The target is a putative small protein from Rhodobacterales.

Target sequence: MDTKVAMQGFDLTAKKQIVYVRPVRVKDLPQEVRDQAGGREVLYEVARPDGEQLALTGDRDTAYFLARENDLAPVTLH

Starting antibody Fv (chains numbered sequentially; H: marks heavy, L: light, and target residues have no prefix): VH: EVQLQQSGTVLARPGASVKMSCKASGYTFTSYFIHWVKQRPGQGLEWIGTIYPGDGFISYNQKFKGKAKLTAVTSASTAYMEVSSLTNEDSAVYYCTRIRFSFKYTDDYWGQGTSVTVSS VL: DVLMTQTPLSLPVSLGDQASISCRSSQSLIFYLGGTSLEWYLQKPGQSPKLLIYKVSNRYSGVPDRFSGSGSGTDFTLKISRVEAEDLGVYYCFQLGATSTFGGGTKLEIK

Backbone model:
């Protein structure tokens, strides 16, 4: 009975999907990304919990801005 | 249809403050940034700042920090900007705009502008 | 804040000419996988600005194909292949981010 109630808690109520914002080192990225980094040592990744990478930005605030623009709920990962 | 309706023309004296409004309709007000843009007569566009009504996030152009104050009232679907300590340099048309950048497309809607004239 | 430098400030043309407008950012604009948030606007006299190009090179709905955008990193260009009278006005590049910046504008006008 309690399990059925908990399963009902997964109802399709509309709410924003979580994304993670984390720093990534430019030296750890593929060459084509490093070529676009503009001399930066760190970029900020926006990714889904399953690991799907949605964007890289030049600063953390822009990563949060972009997530909000796409109806996503950004959370700092550390 | 998305609409941004701005408050009417303001005539003000130096040193006063003005608070102008931007009433949004046709979309979920709390899900989109509202940006504010200044344009002096015969001059270019200046980005003032933005507000996200959903959580109250605000970002300002450094030039306008302390000069402009952005607020929103979600129950009225209305964004506000207050410009303080007015001088002749504040005489301009002020636009509110919903500029959206998404992974797939960009869209924009502009208010009609609020004209502010500061004179002695 | 990112500085956007637009050239030329004024661009006199004859109808039918090609026009080219340059925009340079003070730092590389990066939205890898999400695209680069660089836009072009046209403002005609007495009107609010209207979006022409988003994400560097995508034409907004209703924008004629004589408008094209290109560029990457810090250097961006708007081209109009054959200028028509309705294209006259002031063009602005715009970078959108946590802080956003307009370029200084380019007035496209008839000689």
């Amino acid at each position: 009975m309690d399990t059925k109630v908990a399963m009902q808690g997964f109802d399709l109520t509309a709410k924003k999907q979580i994304v993670y914002v984390r720093p990534v080192r430019v030296k750890d990225l593929p060459q084509e990304v490093r070529d676009q980094a503009g001399g930066r040592e760190v970029l900020y990744e926006v990714a889904r919990p399953d690991g799907e990478q949605l964007a890289l930005t030049g600063d953390r605030d822009t990563a949060y801005f972009l997530a909000r623009e796409n109806d996503l709920a950004p959370v700092t990962l550390h | 249809e998305v609409q941004l309706q701005q408050s009417g023309t303001v005539l003000a004296r130096p040193g006063a403050s003005v608070k102008m409004s931007c009433k949004a309709s046709g979309y979920t007000f709390t899900s989109y940034f509202i940006h504010w843009v200044k344009q002096r007569p015969g001059q270019g566009l200046e980005w003032i700042g933005t507000i996200y009504p959903g959580d109250g996030f605000i970002s300002y152009n450094q030039k306008f920090k302390g000069k402009a104050k952005l607020t929103a009232v979600t129950s009225a679907s209305t964004a506000y900007m207050e410009v303080s300590s007015l001088t002749n340099e504040d005489s301009a048309v002020y636009y509110c705009t919903r500029i959206r950048f998404s992974f797939k497309y960009t869209d924009d809607y502009w208010g009609q502008g609020t004209s502010v004239t500061v004179s002695s | 804040d990112v500085l956007m430098t637009q050239t030329p400030l004024s661009l006199p043309v004859s109808l039918g000419d090609q026009a080219s407008i340059s925009c340079r950012s003070s730092q590389s604009l990066i939205f890898y996988l999400g695209g680069t948030s660089l836009e072009w606007y046209l403002q005609k006299p007495g009107q609010s600005p209207k979006l022409l190009i988003y994400k560097v090179s995508n034409r907004y709905s209703g924008v004629p194909d004589r408008f094209s955008g290109s560029g990457s990193g810090t250097d961006f260009t708007l081209k109009i292949s054959r200028v028509e009278a309705e294209d006259l006005g002031v063009y602005y590049c715009f970078q959108l981010g946590a802080t956003s910046t307009f370029g200084g504008g380019t007035k496209l006008e008839i000689k």

All structures and effects on binding described here are computed predictions, not laboratory measurements.

Versus the starting design, H:H35->I is predicted to bind worse. The histidine, in CDR-H1, rests against F65 on a target helix. With isoleucine the complex cannot be placed reliably, so the cause of the loss is unclear. The starting sequence remains the working design.

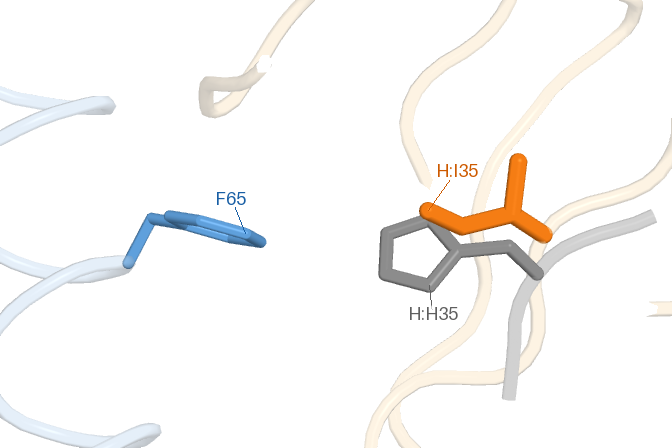
H:H35->I beside target F65, with the old side chain gray, the new one orange and the target's residues blue. Throughout, dashed lines are the polar contacts of just the one model drawn; the text goes by what most predictions agree on, which may be fewer bonds.

L:L33->Y, in CDR-L1, leaves the antibody's predicted binding about where it was. Leucine lies against Q53 and L54. Tyrosine keeps both, reaches A55 and hydrogen-bonds to Q53, but these extras bring no evident benefit. Leucine stays.

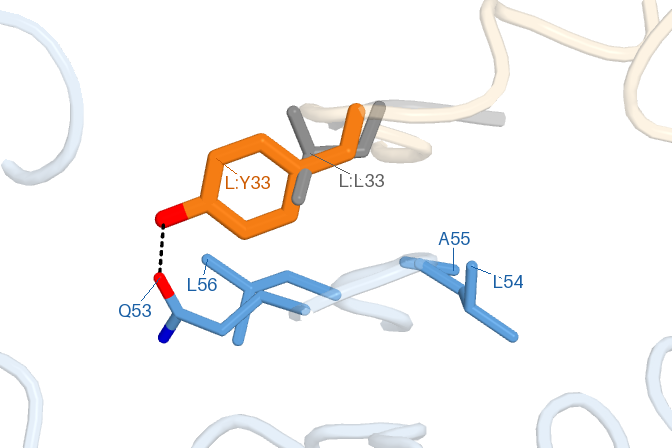
L:L33->Y with target Q53, L54, A55 and L56.

Predicted binding by the double mutant H:Y52->E and L:G97->L trails far behind that of the working design. H:Y52, in CDR-H2, hydrogen-bonds to K16 and leans on R68, while L:G97, in CDR-L3, only grazes T62 and F65. The mutant gives no trustworthy arrangement to inspect, and the blame cannot be divided between the changes. Both are dropped.

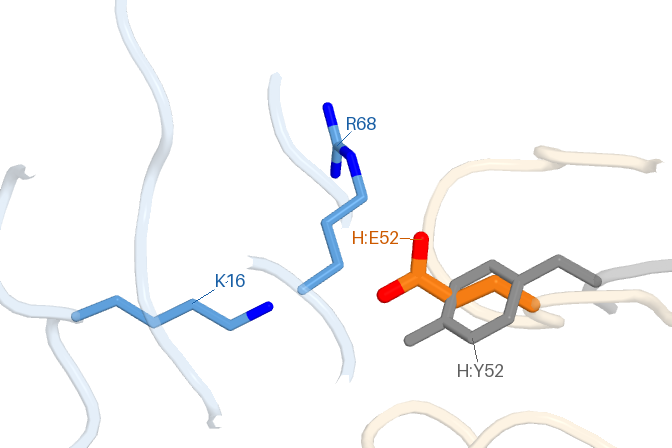
H:Y52->E with target K16 and R68.

When L:I30->D is introduced into CDR-L1, modelled binding weakens. Isoleucine sits against Q36 and A37 at the end of a helix, whereas aspartate scarcely reaches Q36. The backbone hydrogen bond from L:S28 to R40 also goes, though H:F57 gains contact with D61. A short, charged side chain probably covers this patch less well than a nonpolar one. Isoleucine is retained.

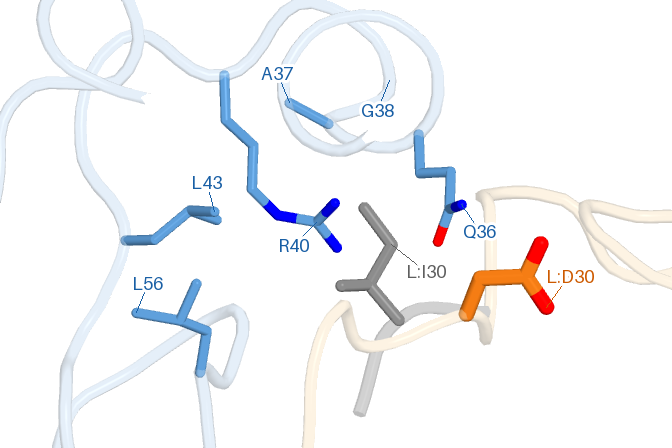
L:I30->D near target Q36, A37, G38 and R40.

Versus the working design, the mutant combining H:F57->Y and L:L33->F is expected to bind about equally well. In CDR-H2, tyrosine meets R68 just as phenylalanine does. L:F33 extends leucine's contacts with Q53 and L54 along the strand to A55 and L56, and neighboring L:G34 forms a backbone-to-backbone hydrogen bond with L54. The broader contact yields no clear gain, and neither change is kept.

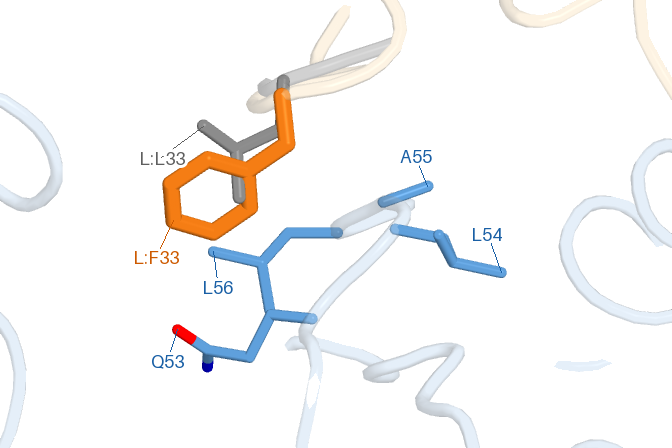
L:L33->F alongside target Q53, L54, A55 and L56.

H:F33->V, in CDR-H1, renders the antibody a stronger predicted binder. Phenylalanine touches F65, R68 and E69. Valine gives up R68, keeps the others and adds a backbone hydrogen bond to E69. In CDR-H3, H:F101 now meets F65 and E69 and forms a backbone hydrogen bond to N70, although L:F31 loses T62. The smaller side chain plausibly lets the heavy-chain loops settle closer to the helix. H:V33 enters the working design.

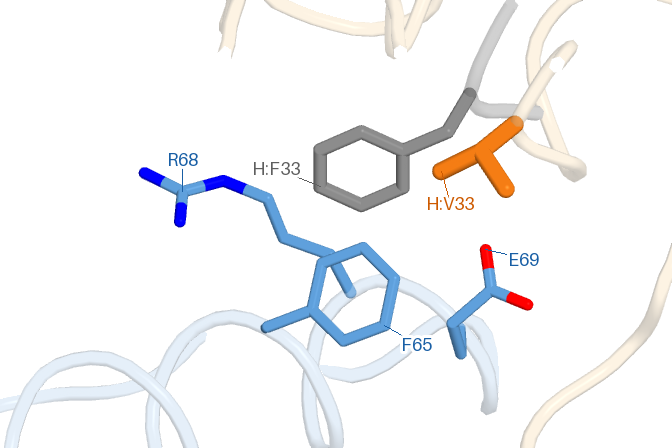
H:F33->V facing target F65, R68 and E69.

Computed binding by the H:F103->L mutant falls below that of the working design. This CDR-H3 phenylalanine occupies a largely hydrophobic patch formed by L54, A55, L66, N70 and L72. Leucine preserves the backbone hydrogen bond to N70 but no longer reaches A55 or L72, and L:L33 also loses A55. The patch seems to need the breadth of the ring, so phenylalanine stays.

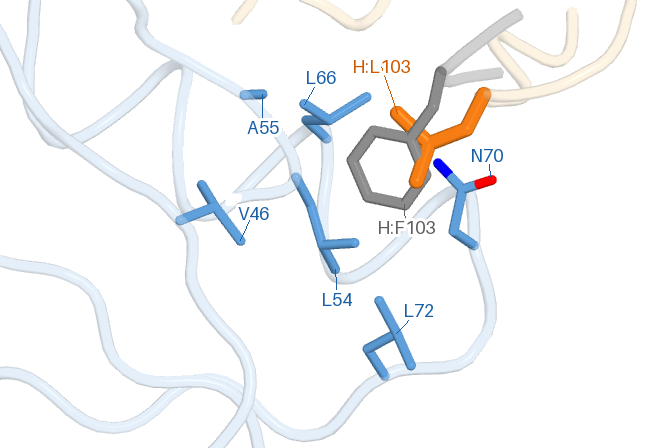
H:F103->L among target L54, A55, L66, N70 and L72.

When H:F103->L and L:G35->F are introduced together, predicted binding is greatly weakened. In the working design, H:F103 fills its hydrophobic patch, and L:G35 in CDR-L1 lightly brushes A55, L56, T57, T62 and L66. No dependable structure emerges for the mutant. Since the leucine alone costs less, L:F35 probably adds to the damage, perhaps by forcing a ring into a space suited to glycine. Both changes are discarded.

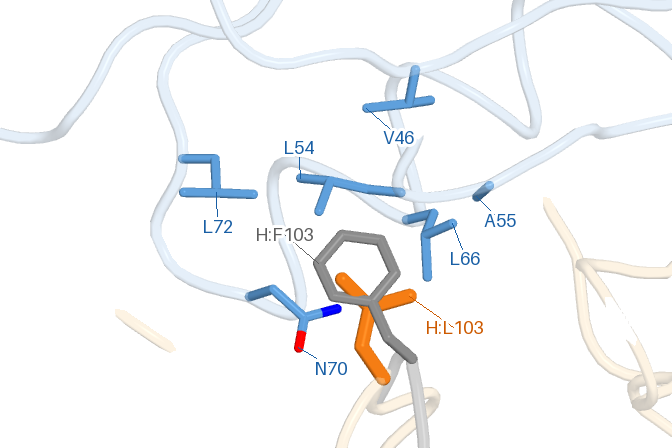
H:F103->L in the double mutant, with target L54, A55, L66, N70 and L72.

Versus the working design, L:L33->N binds worse in the prediction. Leucine here presses against Q53 and A55, while asparagine only skims Q53, L54 and A55. Across the interface, H:V33 loses its backbone hydrogen bond to E69 and H:F101 loses F65, though H:Y52 gains a hydrogen bond to D71. Given that tyrosine and phenylalanine are tolerated, this position appears to want a sizable nonpolar surface. Leucine is kept.

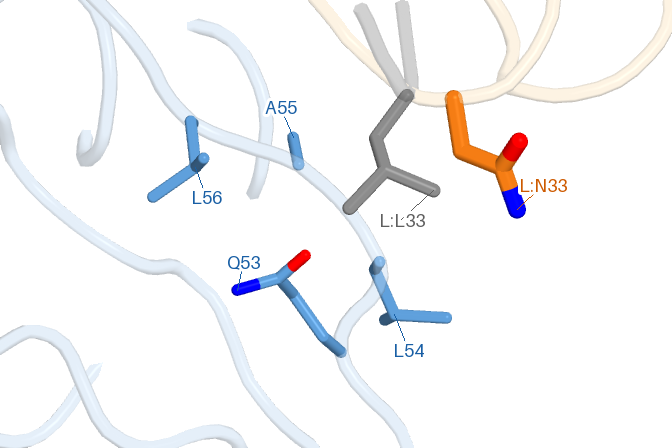
L:L33->N next to target Q53, L54, A55 and L56.

L:G97->E makes the antibody a better binder in the model. Glycine's faint contact with T62 and F65 gives way to a backbone-to-backbone hydrogen bond with G58. H:T50 and H:Y52 now meet F65, and H:D55 hydrogen-bonds to Y64. Meanwhile H:F57 leaves R68, H:F101 no longer rests on E69, and L:L96 leaves F65. The glutamate shows no salt bridge, so the gain may come from reseating the antibody more than from charge. L:E97 is carried forward.

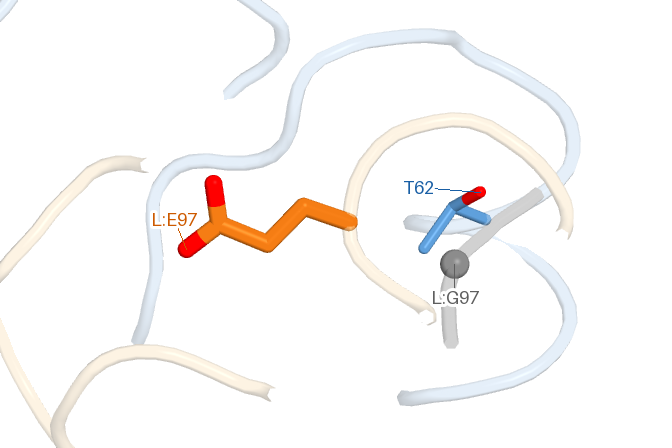
L:G97->E near target T62, with the old binder laid onto the new pose.

Predicted binding by the L:Y32->P mutant resembles that of the working design. The CDR-L1 tyrosine lies against target V33 and L56, whereas proline touches A55 instead. The aromatic ring is apparently replaceable here, but the exchange offers no advantage and tyrosine remains.

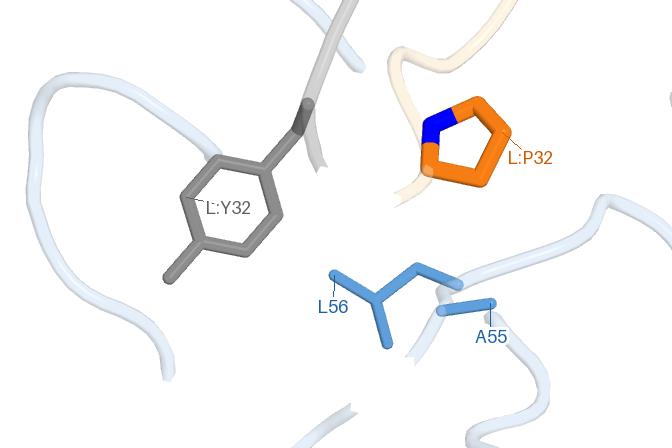
L:Y32->P near target A55 and L56, with the old binder laid onto the new pose.

When H:F57->H and L:S28->Y are introduced into the working design, expected binding improves. By now H:F57 contacts D61, Y64 and F65. Histidine stays against the aromatic residues and hydrogen-bonds to D61, as suits a polar ring beside a carboxylate. In CDR-L1, tyrosine trades serine's hydrogen bond to the Q36 backbone for packing against Q36 and G38, and keeps the backbone hydrogen bond to R40. L:Q27 loses its packing with R40. Either change, or both, could account for the gain, and they are adopted together.

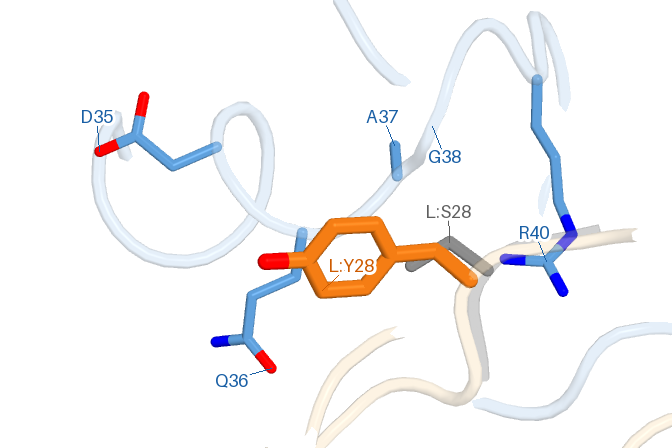
L:S28->Y with target Q36, A37, G38 and R40.

Versus the working design, the reversion H:V33->F is predicted to bind far worse. The ring regains R68 alongside F65 and E69, but the backbone hydrogen bond to E69 disappears. H:T50 and H:Y52 come off F65, and H:D55 loses its packing with Y64. Contacts of H:H35 with F65 and H:Y52 with K16 return, and H:R100 forms a salt bridge with D71, without making up the difference. Bulk here seems to obstruct the fit that valine allows. Valine stays.

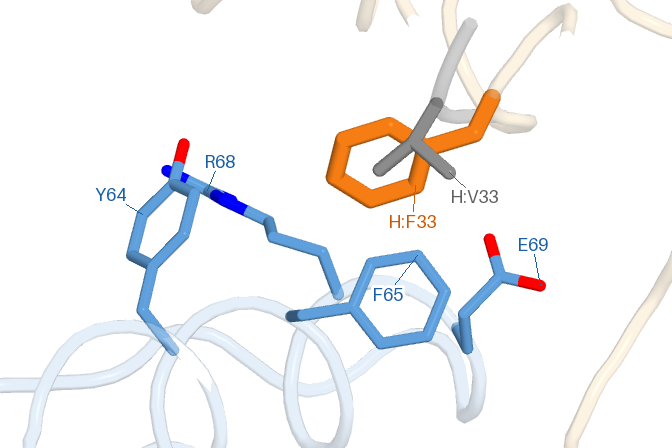
H:V33->F against target Y64, F65, R68 and E69.

H:V33->N renders the antibody a much weaker predicted binder. Asparagine keeps valine's contacts with F65 and E69, including the backbone hydrogen bond, and adds hydrogen bonds to E69 and the F65 backbone. Elsewhere, H:D55 loses its packing with Y64, L:F31 loses a backbone hydrogen bond to Q36, and L:Y32 exchanges target V33 for A55. The local contacts do not explain so large a drop, though burying a polar amide may cost more than its hydrogen bonds repay. The change is rejected.

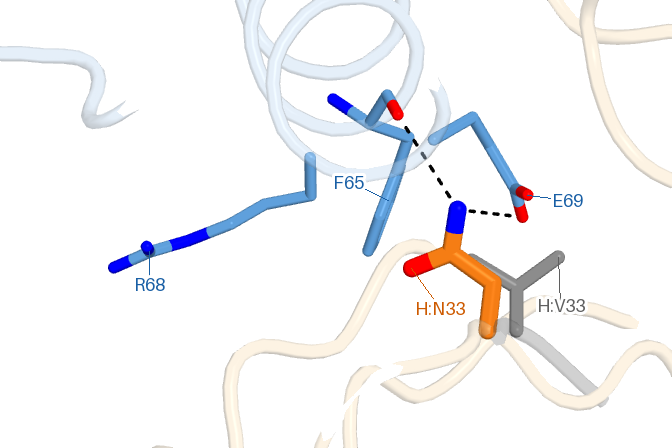
H:V33->N with target F65, R68 and E69.

Modelled binding by the L:T99->R mutant is close to that of the working design. The CDR-L3 threonine makes backbone hydrogen bonds to D59 and T62. Arginine keeps the bond to D59 and lies against that residue without forming a salt bridge. The bond to T62 is lost, as is the contact of L:L33 with A55. Threonine is retained.

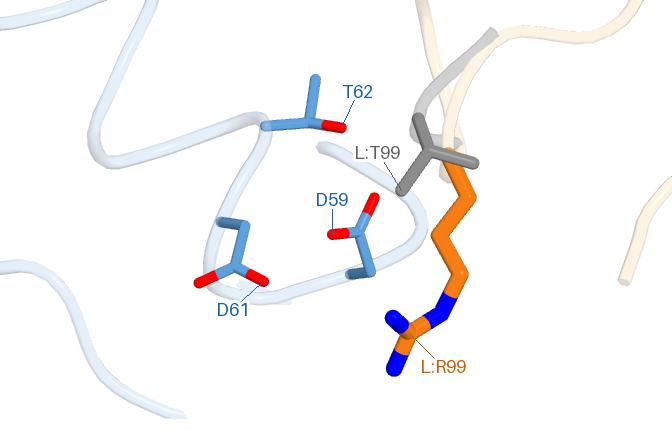
L:T99->R beside target D59, D61 and T62.

The best design overall carries H:F33->V, H:F57->H, L:S28->Y and L:G97->E. It is predicted to bind far better than the start, and its interface is modelled with confidence.

Final sequence: VH: EVQLQQSGTVLARPGASVKMSCKASGYTFTSYVIHWVKQRPGQGLEWIGTIYPGDGHISYNQKFKGKAKLTAVTSASTAYMEVSSLTNEDSAVYYCTRIRFSFKYTDDYWGQGTSVTVSS VL: DVLMTQTPLSLPVSLGDQASISCRSSQYLIFYLGGTSLEWYLQKPGQSPKLLIYKVSNRYSGVPDRFSGSGSGTDFTLKISRVEAEDLGVYYCFQLEATSTFGGGTKLEIK

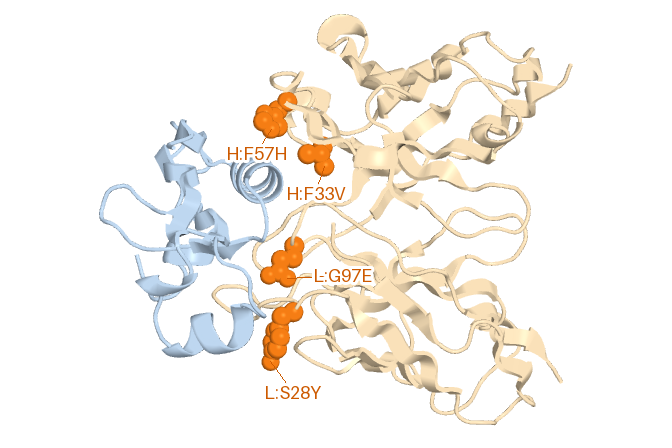
The whole final complex, with the target pale blue, the binder pale orange and the side chains that differ from the start as orange spheres.

The predictions favor a heavy chain fitted closely to the target helix running from D61 to N70. At H:33, small, nonpolar valine does much better than bulky phenylalanine or polar asparagine. Around it, H:T50, H:Y52 and H:F101 cover F65, and H:D55 pairs with R68. At H:103, the patch between L54, L66 and L72 prefers phenylalanine to leucine.

On the light chain, the predictions favor isoleucine over aspartate at L:30, leucine or an aromatic residue over asparagine at L:33, and glutamate over glycine at L:97, where the backbone meets G58. L:Y28 and H:H57 are supported only as a pair, while L:32 and L:99 tolerate the substitutions tried. They argue against isoleucine at H:35, the combination of H:E52 with L:L97, and probably a large residue at L:35. Added contacts or hydrogen bonds alone do not ensure better predicted binding; the side chain's size and polarity also need to suit its patch of the target.